Antibody Fv variants against YgdB

Target, YgdB: MKAQGNSALGMVLIIMLTGGITLHASRDMLTQGMRGVADEQRFIQGFWQAQSALQWGLTLQWPEQPPLFCQQENQYGWQSCLQRTADDKGLLKGEDRTGEMALWRWVRVQGSTIHPLPQGWIDYCPLAASEQCF

Starting Fv, numbered sequentially along each chain: VH: QVQLVQSGAEVKKPGASVKVSCKAFGYTFTSNLIHWVRQAPGQGLEWVGWIYPAIGYTRYAQKFQGRVTMTRDTSISTAYMELSRLRSDDTAVYYCARTRSPMFLRFDSWGQGTMVTVSS VL: DIQMTQSPSSVSASVGDRVTIACQASQYINGNVNWYQQRPGKAPQLLIYAADVLRSGVPSRFSGSGSGTDFTLTINSLQPEDFATYYCQQYLDMTATFGGGTKLEIK

All structures and binding effects described here were computed, not measured.

Mutant 1 carried heavy-chain Y52F and R106K. Tyr52 had packed against target Cys133 and Phe134 and hydrogen-bonded to their backbone, while Arg106 had bonded to the target's Thr98 backbone and formed a salt bridge with Glu100. With both changes installed, the Fv was predicted to be an equivalent binder, and the start remained the running best. Phe52 lay against target Gln132 and Phe134, and Lys106 kept the salt bridge. The backbone bonds were gone, suggesting that they were dispensable here.

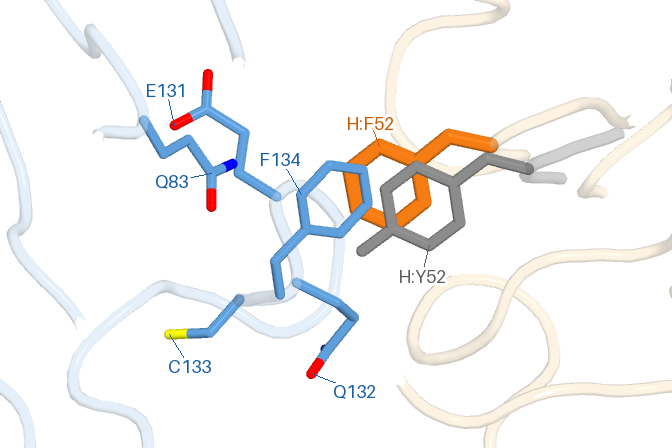
Heavy-chain Y52F near target Gln132, Cys133 and Phe134, with the old side chain gray, the new one orange and target residues blue. Each close-up shows one of several predicted models, with close polar atoms joined by dashes; the text goes by what most predictions agree on, which may be fewer bonds.

Mutant 2 combined heavy-chain A54H and S101E. Ala54 had only grazed target Glu131 and Gln132, as Ser101 had Lys93 and Glu95. The variant's modelled grip loosened, and it was set aside. No reliable pose emerged, so contacts could not explain the result, though a glutamate near target Glu95 may have been repelled.

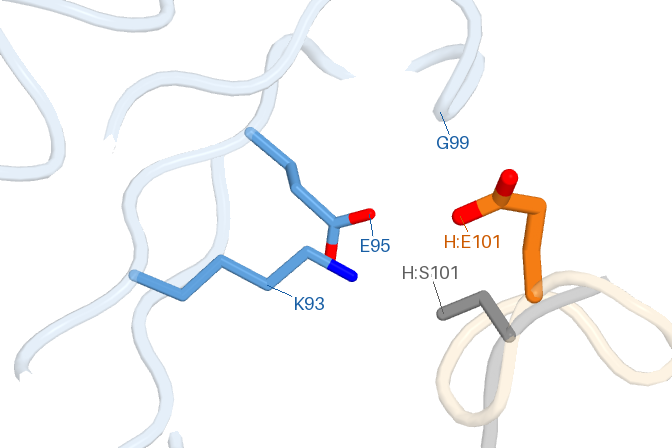
Heavy-chain S101E with target Lys93, Glu95 and Gly99.

Mutant 3 paired heavy-chain F104A with light-chain G31M. Phe104 had rested on target Gln79, Glu95, Arg97, Thr98 and Gly99, whereas Gly31 had no lasting contact. This variant was predicted to bind far more tightly and became the running best. Ala104 hardly reached the target, and Met31 packed against target Arg97. Heavy-chain Tyr52 gained a hydrogen bond to target Gln83, and heavy-chain Ile55 and Pro102 met target Pro67 and Leu68, respectively. Removing the ring may have let the loops settle while methionine added packing, but this mutant did not separate the two effects.

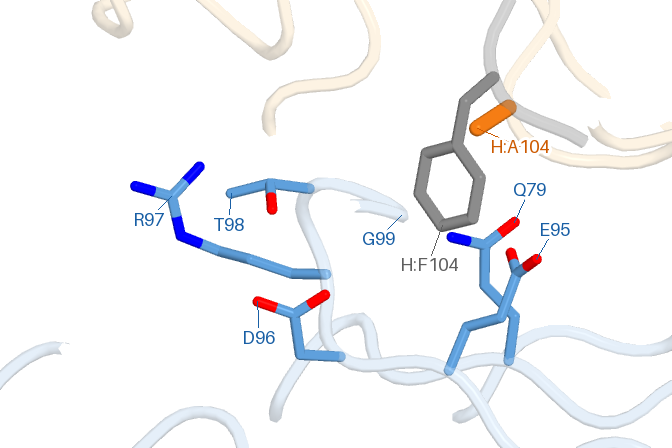
Heavy-chain F104A with target Gln79 and Glu95 through Gly99.

Mutant 4 carried heavy-chain Y52F and R106L with light-chain D52S. Tyr52 had contacted target Leu68, Gln83, Gln132 and Phe134, Arg106 had bonded to the target's Thr98 backbone, and Asp52 had paired with target Arg97. The computed effect on binding was strongly unfavorable, and the changes were dropped. The complex could not be placed with confidence. Each change removed a polar group used at the interface, so any of them could have contributed.

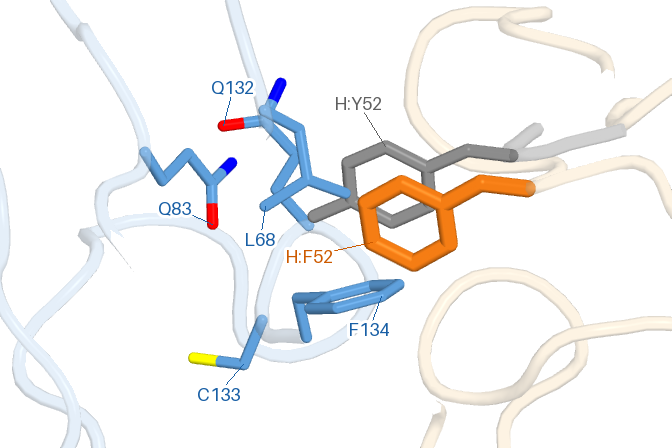
Heavy-chain Y52F with target Leu68, Gln83, Gln132 and Phe134.

Mutant 5 joined heavy-chain M103P to light-chain M31E. Met103 had covered target Cys70, Gln71, Gln72 and Gln79, and Met31 had leaned on target Arg97. With these installed, the Fv was predicted to be a far inferior binder, and the running best stood. There was no trustworthy pose to interpret. Proline may have distorted CDR-H3, or glutamate may have replaced methionine's packing poorly despite its complementary charge.

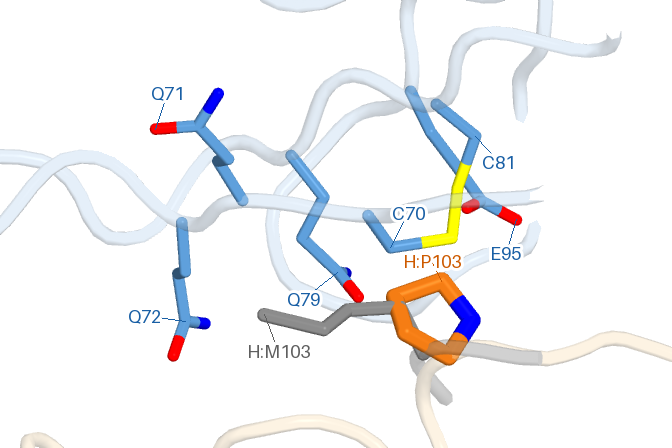
Heavy-chain M103P with target Cys70, Gln71, Gln72 and Gln79.

Mutant 6 made one change, heavy-chain A54N, in CDR-H2, where alanine had scarcely reached target Glu131 and Gln132. The predicted grip tightened, and this became the running best. Asn54 packed against target Gln132 and hydrogen-bonded to its backbone, while heavy-chain Met103 lost touch with target Gln71. The longer, polar side chain probably bridged a gap that a methyl group could not.

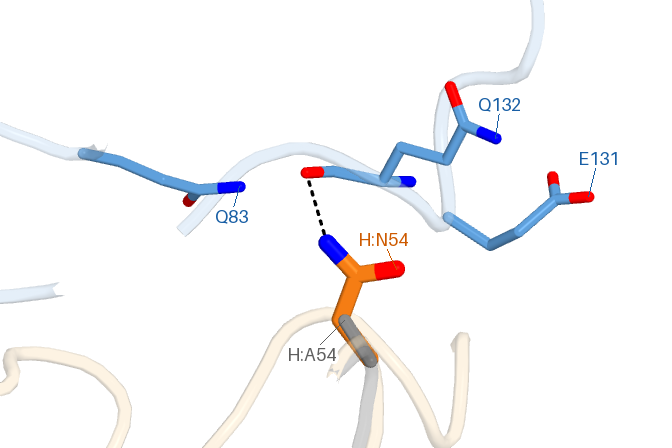
Heavy-chain A54N with target Gln83, Glu131 and Gln132.

Mutant 7 was light-chain D52T, at the CDR-L2 aspartate that had formed a salt bridge with target Arg97. Taken alone, this change was expected to make binding far weaker than in the running best, and it was not kept. Thr52 only brushed the arginine, and light-chain Met94 lost contact with target Leu68. Loss of the charge pair was the likely cause, since a neutral hydroxyl is a poor substitute for a carboxylate beside arginine.

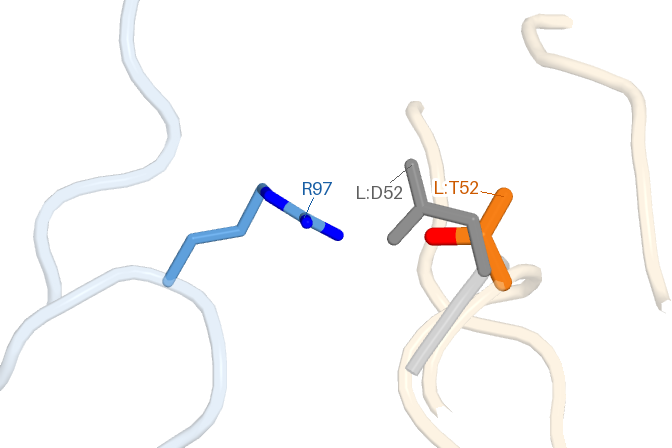
Light-chain D52T with target Arg97.

Mutant 8, light-chain M31G, returned glycine to the CDR-L1 position where methionine had lain against target Arg97. The computed effect was strongly unfavorable for binding, so Met31 stayed. Gly31 made no stable contact, and heavy-chain Pro102 came away from target Cys81. This isolated one change from mutant 3 and showed that methionine mattered in its own right, probably by covering part of the long arginine side chain.

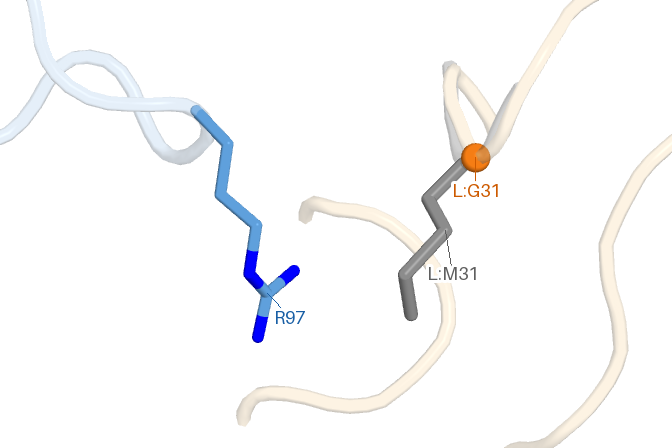
Light-chain M31G with target Arg97.

Mutant 9 was heavy-chain R106L in CDR-H3. In the running best, Arg106 had bonded to the target's Thr98 backbone and paired with Glu100. With leucine installed, the Fv was modelled as a much poorer binder and was discarded. Leu106 found no steady partner, and target Cys81 touched heavy-chain Met103 instead of Pro102. Leucine offers neither a charge nor a side-chain hydrogen-bond donor, which probably explained the loss.

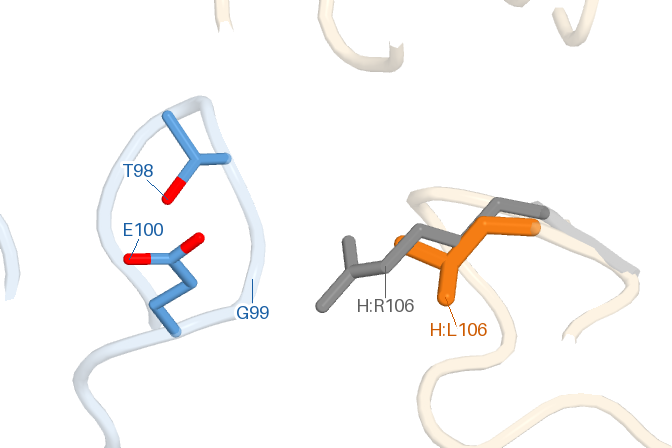
Heavy-chain R106L with target Thr98, Gly99 and Glu100.

Mutant 10 combined heavy-chain M103S, A104V and R106K. Met103 had packed against target Cys70, Gln72 and Gln79, Ala104 had skimmed the surface around target Thr98, and Arg106 had held target Thr98 and Glu100. The modelled grip tightened, and all three changes entered the running best. Ser103 still touched target Cys70 and Gln79 and added a hydrogen bond to Glu95. Val104 sat on target Thr98 and Gly99, and Lys106 preserved both of arginine's interactions. The new bond and valine's modest bulk plausibly helped, though no single change could be credited.

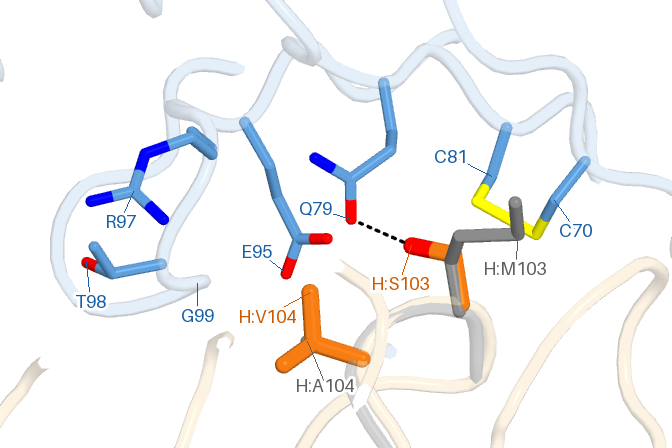
Heavy-chain M103S and A104V with target Cys70, Gln79, Glu95, Thr98 and Gly99.

Mutant 11 was light-chain L92D in CDR-L3, where leucine had made only glancing contact with target Gln72. The variant was predicted to bind about as tightly as the running best, which was retained. Asp92 had no persistent contact, so the position seemed peripheral enough to accept either a hydrophobic or a charged side chain.

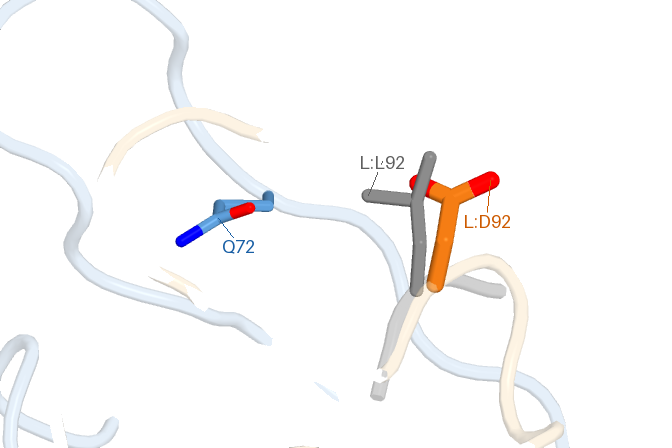
Light-chain L92D with target Gln72.

Mutant 12 was heavy-chain S101F, at a CDR-H3 serine that by then hydrogen-bonded to target Glu95. The predicted effect on binding was highly unfavorable, and serine was kept. Phe101 only grazed target Lys93, Glu95 and Gly99, and heavy-chain Ser31, Tyr52 and Tyr57 each lost a contact, although Tyr57 gained another with target Pro66. The ring could not replace the hydrogen bond and may have displaced the neighboring loops.

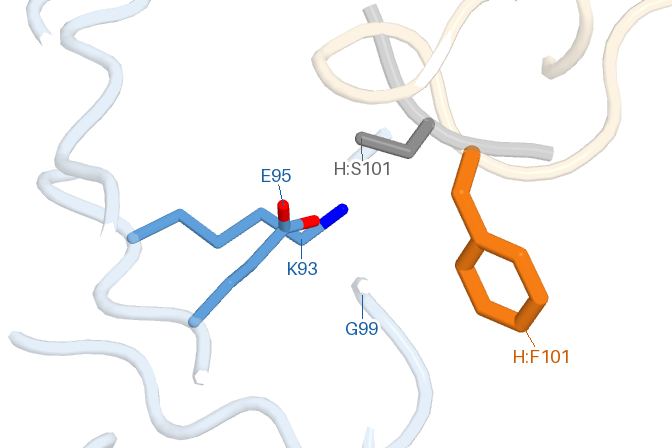
Heavy-chain S101F with target Lys93, Glu95 and Gly99.

Mutant 13 was heavy-chain I55V in CDR-H2, where isoleucine had rested on target Pro67. With valine installed, the Fv was computed to be a comparable binder, and the running best did not change. Val55 still met that proline, with minor contact shifts elsewhere, so isoleucine's extra carbon apparently added little.

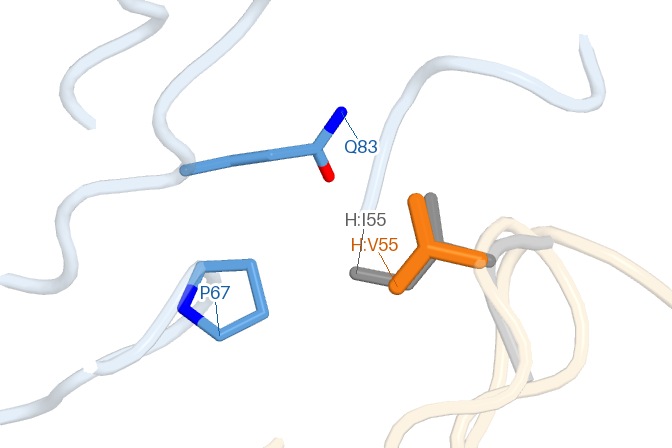
Heavy-chain I55V with target Pro67 and Gln83.

Mutant 14 carried heavy-chain Y52A and S103W. Tyr52 had packed against target Leu68, Gln83 and Phe134 and bonded to Gln83, while Ser103 had touched target Cys70 and Gln79 and bonded to Glu95. The predicted grip neither tightened nor loosened appreciably, and the pair was not adopted. Ala52 hardly reached target Leu68, whereas Trp103 spread over target Cys70, Gln72 and Gln79. Heavy-chain Asn54 regained its bond to the target's Gln132 backbone, and heavy-chain Lys106 lost its bond to target Thr98. Gains may have offset losses, so neither change was shown to be neutral alone.

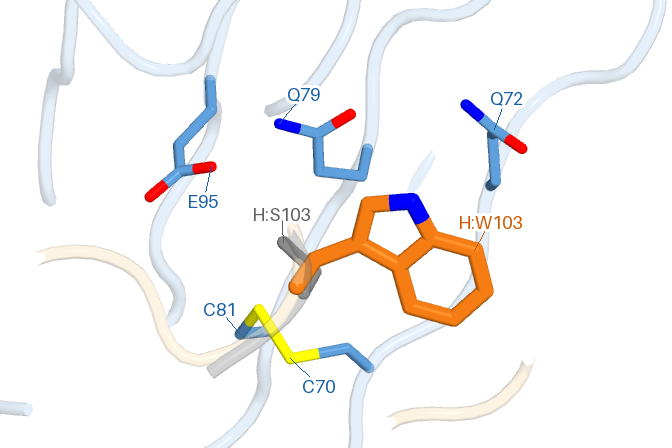
Heavy-chain S103W with target Cys70, Gln72, Gln79 and Glu95.

Mutant 15 combined heavy-chain Y52I with light-chain A50W and V53T. Tyr52 had engaged target Leu68, Gln83 and Phe134. Ala50 had packed against target Thr98 and made a backbone hydrogen bond with Arg97, and Val53 had lightly touched both. The variant was expected to bind far less tightly than the running best and was dropped. Ile52 kept only target Phe134, Trp50 lay against target Gln72, Gly77 and Arg97 without the hydrogen bond, and Thr53 grazed that arginine. Tryptophan may have crowded a site suited to alanine, but its effect could not be separated from the others.

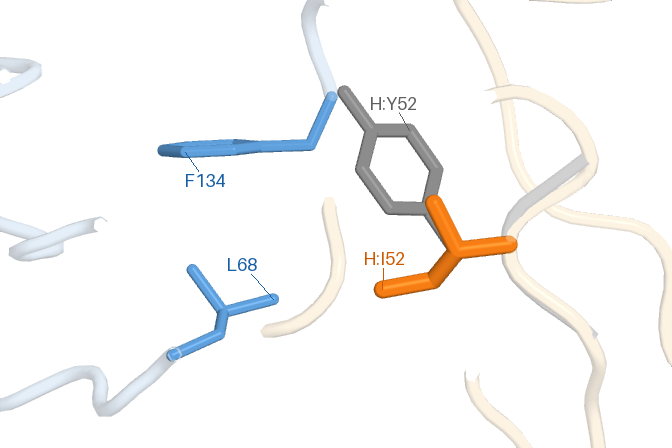
Heavy-chain Y52I with target Leu68 and Phe134, the old binder laid onto the new pose.

The overall best was mutant 10, predicted to bind far better than the start. Relative to the start, it carried heavy-chain A54N, M103S, F104V and R106K and light-chain G31M, and its interface was modelled with confidence.

Final Fv: VH: QVQLVQSGAEVKKPGASVKVSCKAFGYTFTSNLIHWVRQAPGQGLEWVGWIYPNIGYTRYAQKFQGRVTMTRDTSISTAYMELSRLRSDDTAVYYCARTRSPSVLKFDSWGQGTMVTVSS VL: DIQMTQSPSSVSASVGDRVTIACQASQYINMNVNWYQQRPGKAPQLLIYAADVLRSGVPSRFSGSGSGTDFTLTINSLQPEDFATYYCQQYLDMTATFGGGTKLEIK

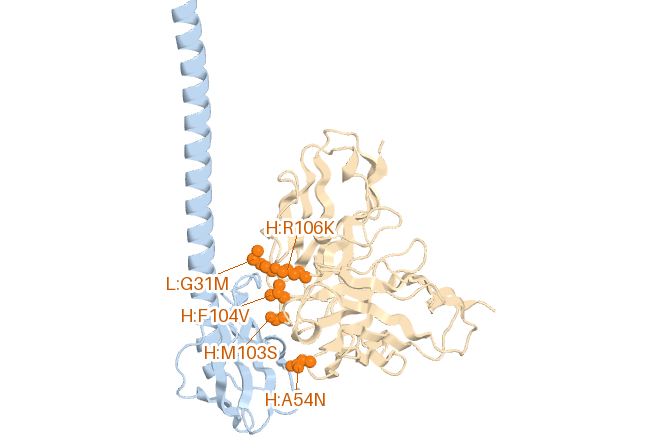
The final complex, with YgdB pale blue, the Fv pale orange and side chains that differ from the start as orange spheres.

The predictions favored a binder that held the target's Arg97 to Glu100 loop with both chains. Target Arg97 was best served by a carboxylate at light-chain 52 and methionine packing at light-chain 31. Target Glu100 called for a positive charge at heavy-chain 106, either arginine or lysine. Near target Glu95, the favored CDR-H3 had small hydrogen-bonding serines at heavy-chain 101 and 103 and a compact valine at 104, although the evidence for the latter two came only from combined changes.

At the target's C-terminal end, the predictions preferred asparagine to alanine at heavy-chain 54, though its hydrogen bond did not persist in the final model. Heavy-chain Tyr52 covered target Leu68, Gln83 and Phe134 but was replaceable in some combinations. Heavy-chain 55 accepted isoleucine or valine against target Pro67, and light-chain 92 tolerated aspartate.

The predictions argued most clearly against neutralizing either salt bridge, removing the light-chain 31 side chain or placing a bulky ring at heavy-chain 101. Glutamate at heavy-chain 101 or light-chain 31, proline at heavy-chain 103 and tryptophan at light-chain 50 also appeared in poorer designs, but always alongside other changes.